# Tuning an antibody Fv against a Bacteroidales HTH LytTR-type domain-containing protein

Target: MANEINPFFVIENTDEINYIEKCEGYTIITMSNTEQIISDFSLEKLEKLLPSDKFMRVHKAFIVKTSLITEIFQIGNFHQAILKNGKRIPISKRKKCVLLSKLITIK

Starting Fv: VH: QVQLQQPGAELVKPGASVKMSCKASGYTFTRYAMTWVKQRPGQGLEWIGDIRTRTGKTNYNEKFKSKATLTVDTSSSTAYMQLRSLTSEDSAVYYCARYDVYSVTGYRPLDYWGQGTSVTVSS VL: DIVLTQSPVSLAVSLGQRATISCRASESLDLFGVEGFYWYQQKPGQAPKLLIYRADILESGIPARFSGSGSRTDFTLTIHPVEADDVATYYCQQSVRRPSTFGGGTKLEIK

Predicted structure:
Amino acid sequence: MANEINPFFVIENTDEINYIEKCEGYTIITMSNTEQIISDFSLEKLEKLLPSDKFMRVHKAFIVKTSLITEIFQIGNFHQAILKNGKRIPISKRKKCVLLSKLITIK
Amino acid sequence: QVQLQQPGAELVKPGASVKMSCKASGYTFTRYAMTWVKQRPGQGLEWIGDIRTRTGKTNYNEKFKSKATLTVDTSSSTAYMQLRSLTSEDSAVYYCARYDVYSVTGYRPLDYWGQGTSVTVSS
Amino acid sequence: DIVLTQSPVSLAVSLGQRATISCRASESLDLFGVEGFYWYQQKPGQAPKLLIYRADILESGIPARFSGSGSRTDFTLTIHPVEADDVATYYCQQSVRRPSTFGGGTKLEIK
Repeated sequence: MANEINPFFVIENTDEINYIEKCEGYTIITMSNTEQIISDFSLEKLEKLLPSDKFMRVHKAFIVKTSLITEIFQIGNFHQAILKNGKRIPISKRKKCVLLSKLITIK
Repeated sequence: QVQLQQPGAELVKPGASVKMSCKASGYTFTRYAMTWVKQRPGQGLEWIGDIRTRTGKTNYNEKFKSKATLTVDTSSSTAYMQLRSLTSEDSAVYYCARYDVYSVTGYRPLDYWGQGTSVTVSS
Repeated sequence: DIVLTQSPVSLAVSLGQRATISCRASESLDLFGVEGFYWYQQKPGQAPKLLIYRADILESGIPARFSGSGSRTDFTLTIHPVEADDVATYYCQQSVRRPSTFGGGTKLEIK
């Protein structure tokens, strides 16, 4: 069951949120300690709550803390971000160039 | 049964530092952040900052960023605040209060308070 | 910083009557229908005590004669009926935006 999440939890804990995945009728917030919180907030609502200089909606199903992205790669028409823990997250074609620019600038 | 134990008073000299404690009992220390609040005599309340007891991460009021340092010792369930370069403006009662920052569904930021430490900066 | 303006600064109320304390915020304190707004009671020589959280939810152990109302920028604490034990200073607080801020306080006295 999805939690009726407190929006202030999201705001107060941004440093401990790694990424968010959309599922049918809910979202899953993955914390830095690997804890997963099943949330009733949409990605649209969560995107409004999270700081845009630290998080990006990289795909229709994902919001990611951009500092965790170590690599961008492509398989055919699919583009993926690789996080520090090895997790692969799909990214939209539109967001690829923005993410590559961020990785080059940070490096 | 929740308790936040603070020392009652500290008398300090101008220019010195003071480190005060807030010992928690009756709850899981790492489940809550610890908040510090200043109250000068006859005046209102000022938020100094808070510290995440799980990670040691701090958030400071910019007004106090050069004045206060917040730390925690999870093994003793104790939070600390150090005030540096003390002046008469720092004479106040300083409270610690439990901050329910980790509640996913509920939100009660300062539900239990210590009784405060009265700091007097003597000339 | 979000400024909280309390009114009145002090009031005197007869036992059994209604006390009304206002707190106005310089910005909306609403986030998706949840108010980041709280009321505290502070008696002389004591720490503040939480009375009401999220603007209108009574903290456990607080008498039902205390109630909170309001939303966005305008909030009210009501005490009815006022009892002798209610002599205190009352503070509002917001936790929507850092730094968290408090109102200037309202001193309640018995007339």

The site centres on the target's N-terminal stretch. Helical P7, F8, F9 and I11 form a hydrophobic patch, with K45 and L49 nearby, while E12, D15 and E16 supply negative charge. The light-chain loops mostly cover the patch, and the heavy-chain loops meet the acids and reach to N3 and N6.

All structures and binding effects here are computed, and none has been measured. Numbering is sequential along each chain, without an antibody scheme. Each mutant is built on and compared with the incumbent, the best design so far.

## Mutant 1

Heavy-chain R54->Q with light-chain E35->P is predicted to weaken binding. R54 forms a salt bridge with target E16, which neutral glutamine cannot do, while light-chain E35 only grazes target F8. The mutant has no reliable pose, so the lost charge is just one suspect; proline may also distort CDR-L1.

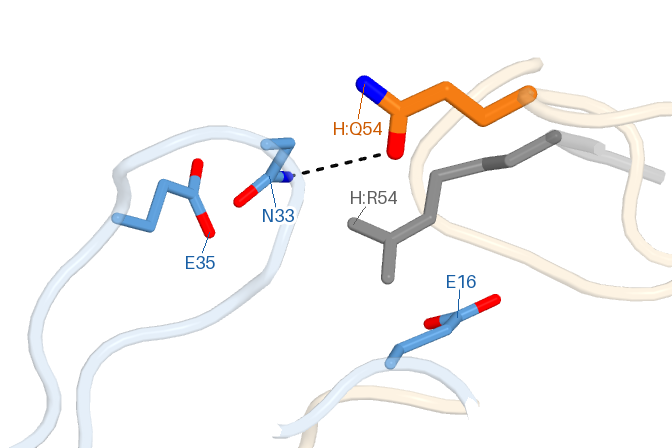
Heavy-chain R54->Q near target E16, N33 and E35, with the old side chain gray, the new one orange and target residues blue. Dashes in these pictures mark polar contacts in a single prediction; the text counts only contacts that most of the models share.

## Mutant 2

Heavy-chain R54->L plus T105->D comes out far behind in the prediction. Leucine also cannot pair with target E16, and aspartate replaces a threonine resting on target N3, adding negative charge near an acidic surface. Either could matter, and the docking is too uncertain to show new contacts.

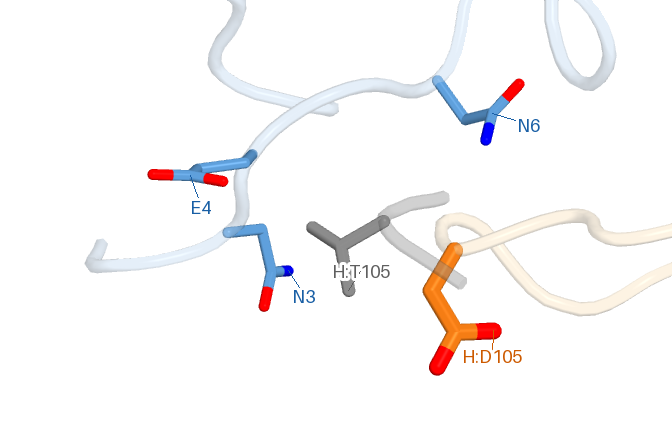
Heavy-chain T105->D with target N3, E4 and N6.

## Mutant 3

With heavy-chain R52->S and Y99->R, predicted binding is sharply reduced. Both original residues hold target E12: R52 through a salt bridge and a hydrogen bond to its backbone, Y99 through packing and a hydrogen bond. No dependable pose emerges. Serine is probably too short, and the new arginine does not appear to compensate.

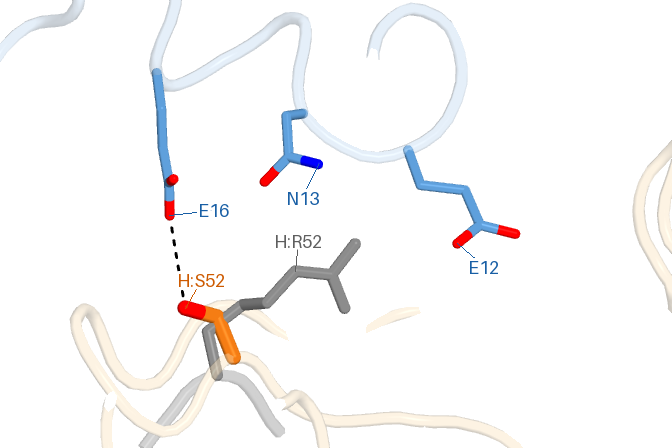
Heavy-chain R52->S with target E12, N13 and E16.

## Mutant 4

The mutant carrying light-chain F32->G and S95->W is expected to be a weaker binder. Glycine removes the ring lying against target K45 and L49, while tryptophan adds bulk where serine merely brushes target F8 and E12. Lost packing and crowding are both plausible, but the pose is unresolved.

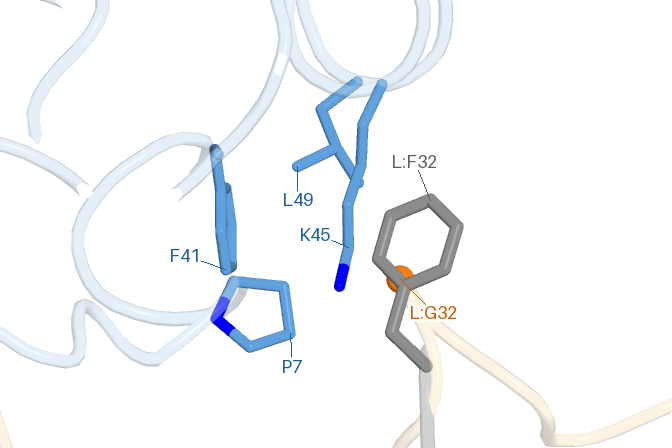
Light-chain F32->G with target P7, F41, K45 and L49.

## Mutant 5

For light-chain V34->Y, the predicted effect is negative. Valine sits against target P7 and F8, whereas tyrosine lies against N6 and P7. Heavy-chain Y102 also loses its packing on target N13. The larger ring seems to fit poorly here, giving up a hydrophobic partner for a polar one.

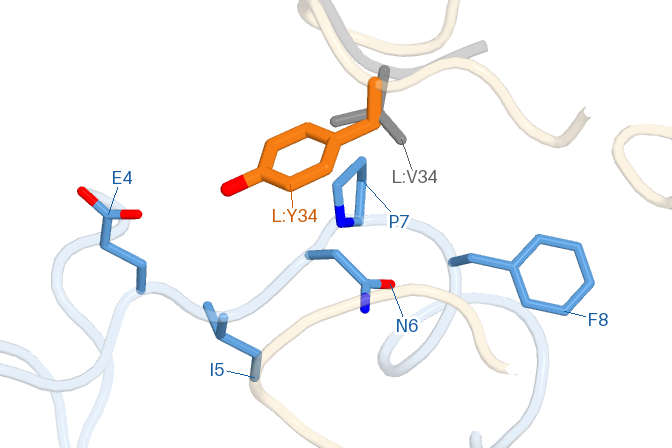
Light-chain V34->Y with target N6, P7 and F8.

## Mutant 6

Heavy-chain T53->P with light-chain V96->Y is predicted to strengthen binding, and this becomes the incumbent. Heavy-chain position 53 makes no consistent target contact either way. Light-chain Y96 meets target F8 as valine did, but offers a broader, aromatic surface. That may help, as might proline stiffening CDR-H2; the two effects cannot be separated.

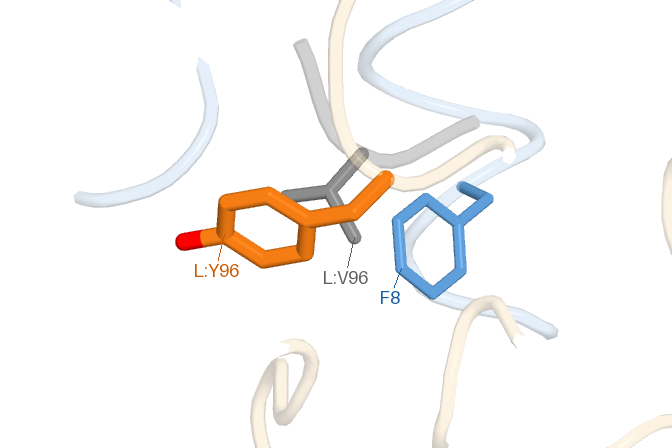
Light-chain V96->Y with target F8.

## Mutant 7

Combining heavy-chain Y107->L and light-chain F32->W leaves predicted binding greatly reduced. In the incumbent, Y107 leans on target N6, and F32 nestles among target P7, K45, K48 and L49. Tryptophan may be too large for that space, or leucine a poor substitute for the tyrosine ring. No trustworthy pose settles the question.

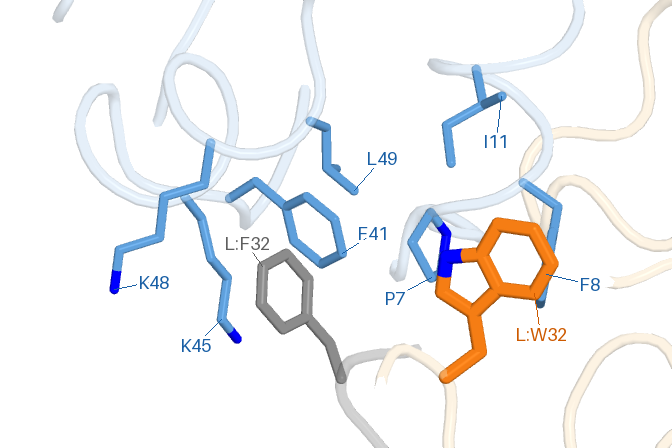
Light-chain F32->W, laid onto the incumbent's pose, with target P7, F41, K45, K48 and L49.

## Mutant 8

Light-chain G36->N is expected to give a much weaker binder. Glycine hardly reaches target F8, while asparagine presses against it. Heavy-chain R52 gains packing on target E12, and heavy-chain T105 gains a backbone hydrogen bond to target N6. These gains do not explain the result. Perhaps the loop needs glycine's flexibility, or a polar amide is costly beside F8.

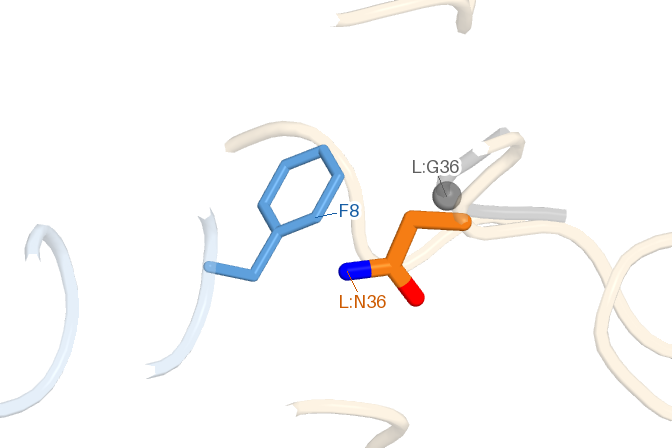
Light-chain G36->N with target F8.

## Mutant 9

Heavy-chain Y102->A together with light-chain F32->H has a strongly negative predicted effect. Y102 covers target N13 and E16 and hydrogen-bonds to E16, a job beyond alanine's reach. Histidine brings a more polar ring to F32's largely hydrophobic surroundings. With no credible pose, either swap could be responsible.

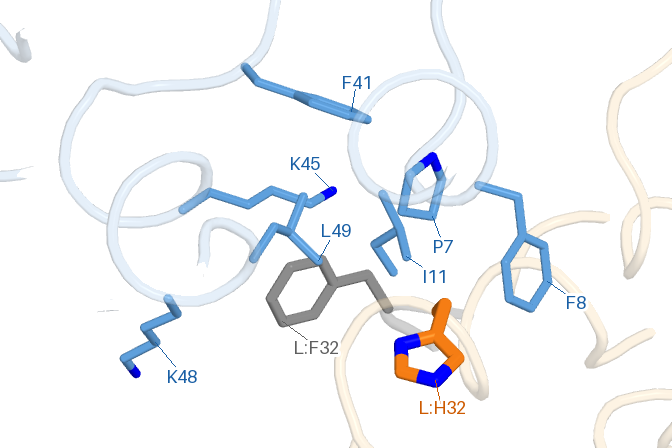
Light-chain F32->H with target P7, F41, K45, K48 and L49.

## Mutant 10

Heavy-chain Y107->W and light-chain V34->T together fall far behind in the prediction. Tryptophan enlarges the ring beside target N6. Threonine keeps valine's shape but introduces a hydroxyl where it meets target P7 and F8. The pose is uncertain, though this and mutant 5 are consistent with light-chain position 34 preferring something small and nonpolar.

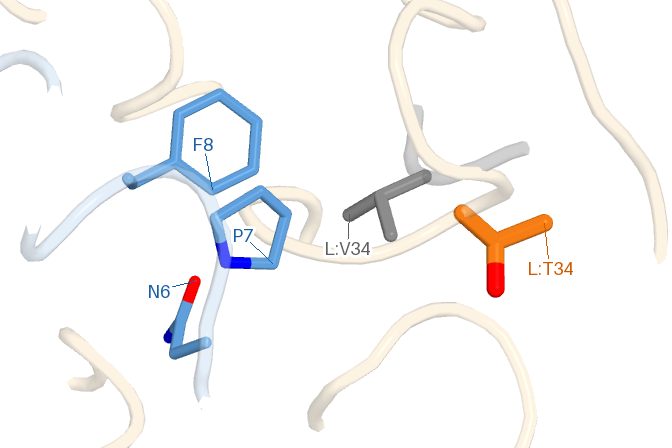
Light-chain V34->T with target N6, P7 and F8.

## Mutant 11

Heavy-chain Y99->P with G106->E is predicted to weaken binding severely. Proline cannot supply Y99's hydrogen bond to target E12. G106 bonds to target N6 through its backbone, a close approach that may leave no room for glutamate. Both swaps could reshape CDR-H3, and the mutant cannot be placed reliably.

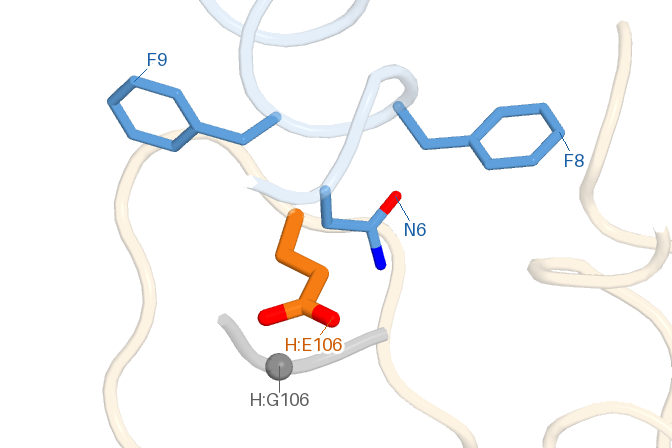
Heavy-chain G106->E, laid onto the incumbent's pose, with target N6, F8 and F9.

## Mutant 12

With light-chain S95->K, predicted binding is improved, and the swap joins the incumbent. Lysine, like serine, only skims target F8, and heavy-chain R52 loses its salt bridge to target E12. The contacts therefore offer no explanation, although extra positive charge might suit this acidic site from a distance.

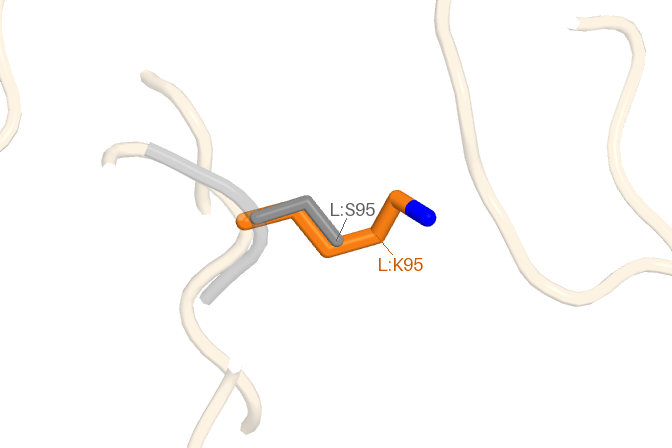
Light-chain S95->K, with no target residue close enough to draw.

## Mutant 13

Heavy-chain Y102->L plus Y107->K comes out behind in the prediction. Leucine just grazes target F9 and N13, losing tyrosine's packing on N13 and E16 and its hydrogen bond to E16. Position 107 goes from a faint touch on target N6 to no lasting contact, and light-chain R98 loses its salt bridge to target E12. With mutant 9, this suggests that Y102 matters, though neither isolates it.

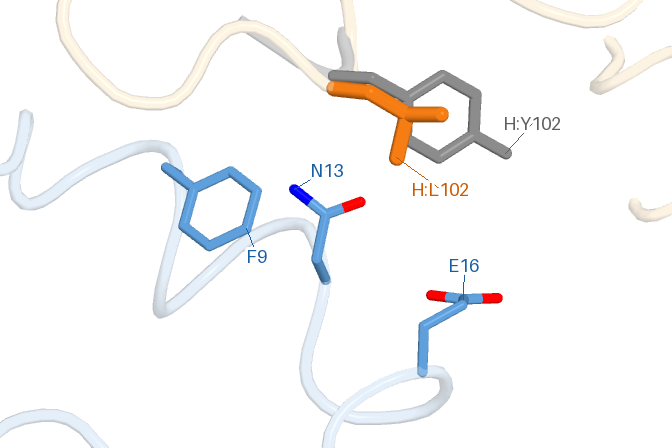
Heavy-chain Y102->L with target F9, N13 and E16.

## Mutant 14

The pairing of heavy-chain Y99->H and S103->A is expected to make a weaker binder. Histidine keeps the hydrogen bond to target E12, and position 103 remains at the fringe of target F9. However, heavy-chain R108 loses its packing on target F8 and F9 and its salt bridge to E12. The cost may be indirect, through a rearranged CDR-H3.

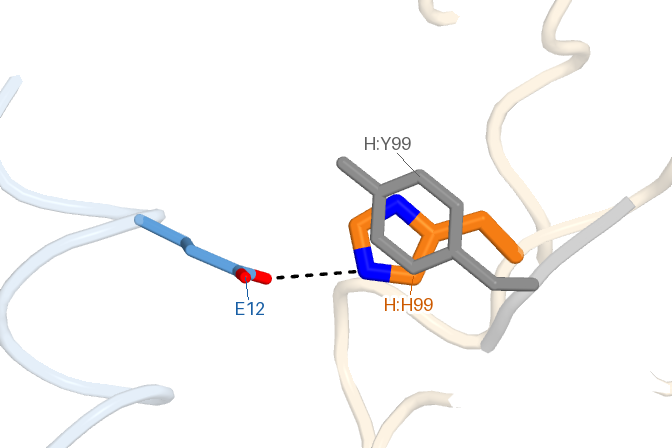
Heavy-chain Y99->H with target E12.

## Mutant 15

For heavy-chain R52->K with light-chain R98->K, the predicted effect is positive, so both are kept. K52 retains arginine's hydrogen bonds to target N13 and the E12 backbone, and its salt bridge to E16. It also pairs with target D15, as heavy-chain K57 loses that bridge. Light-chain K98 still pairs with E12, while heavy-chain T55 and V101 gain packing on target E16 and E12, respectively. Lysine's compact tip may fit better among these acids, but neither swap is tested alone.

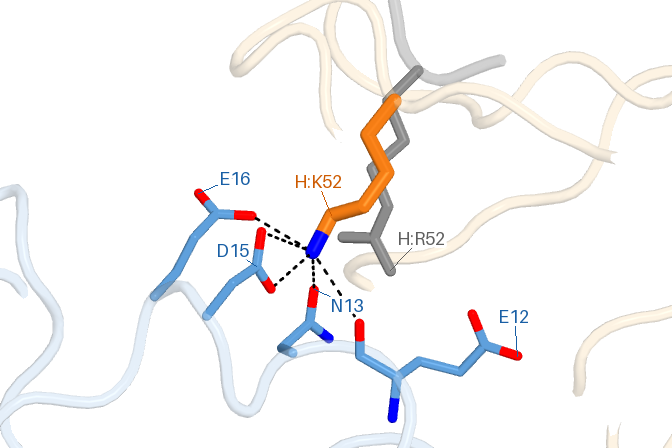
Heavy-chain R52->K with target E12, N13, D15 and E16.

## What this target wants

Mutant 15 is the overall best, with a confidently modelled interface and much stronger predicted binding than the start. It carries heavy-chain R52->K and T53->P, plus light-chain S95->K, V96->Y and R98->K.

Final Fv: VH: QVQLQQPGAELVKPGASVKMSCKASGYTFTRYAMTWVKQRPGQGLEWIGDIKPRTGKTNYNEKFKSKATLTVDTSSSTAYMQLRSLTSEDSAVYYCARYDVYSVTGYRPLDYWGQGTSVTVSS VL: DIVLTQSPVSLAVSLGQRATISCRASESLDLFGVEGFYWYQQKPGQAPKLLIYRADILESGIPARFSGSGSRTDFTLTIHPVEADDVATYYCQQKYRKPSTFGGGTKLEIK

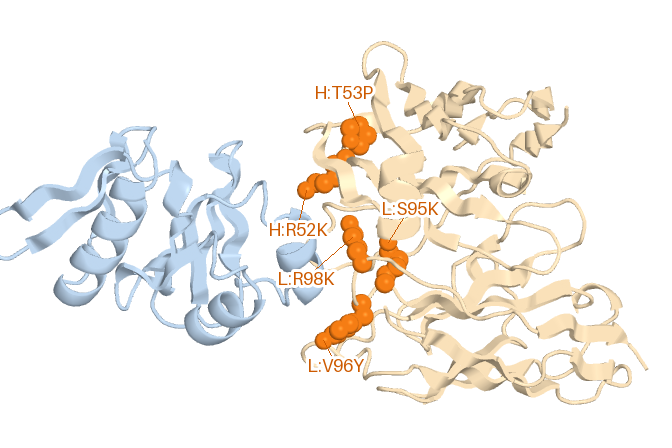
The final complex, with the target pale blue, the binder pale orange and side chains that differ from the start as orange spheres.

Around target E12, D15 and E16, the predictions favor long, positive side chains at heavy-chain 52 and 54 and light-chain 98, alongside hydrogen-bonding tyrosines at heavy-chain 99 and 102. They also favor lysine at light-chain 95, despite its minimal contact. Heavy-chain D50 remains close to E12, an untested like-charge pairing.

Over target P7, F8, I11 and L49, they favor well-fitted hydrophobic groups: light-chain L31, F32, a compact V34 and an aromatic Y96. Heavy-chain V104, never varied, packs against target N3, I5, F9 and I37, and its backbone and that of G106 bond to N6.

The predictions argue against removing positive charge near the acids, adding acids to CDR-H3, changing the size or polarity of light-chain F32 and V34, and replacing light-chain G36 or heavy-chain G106. Only the V34 and G36 warnings have support from single swaps; the rest come from paired ones and are less certain.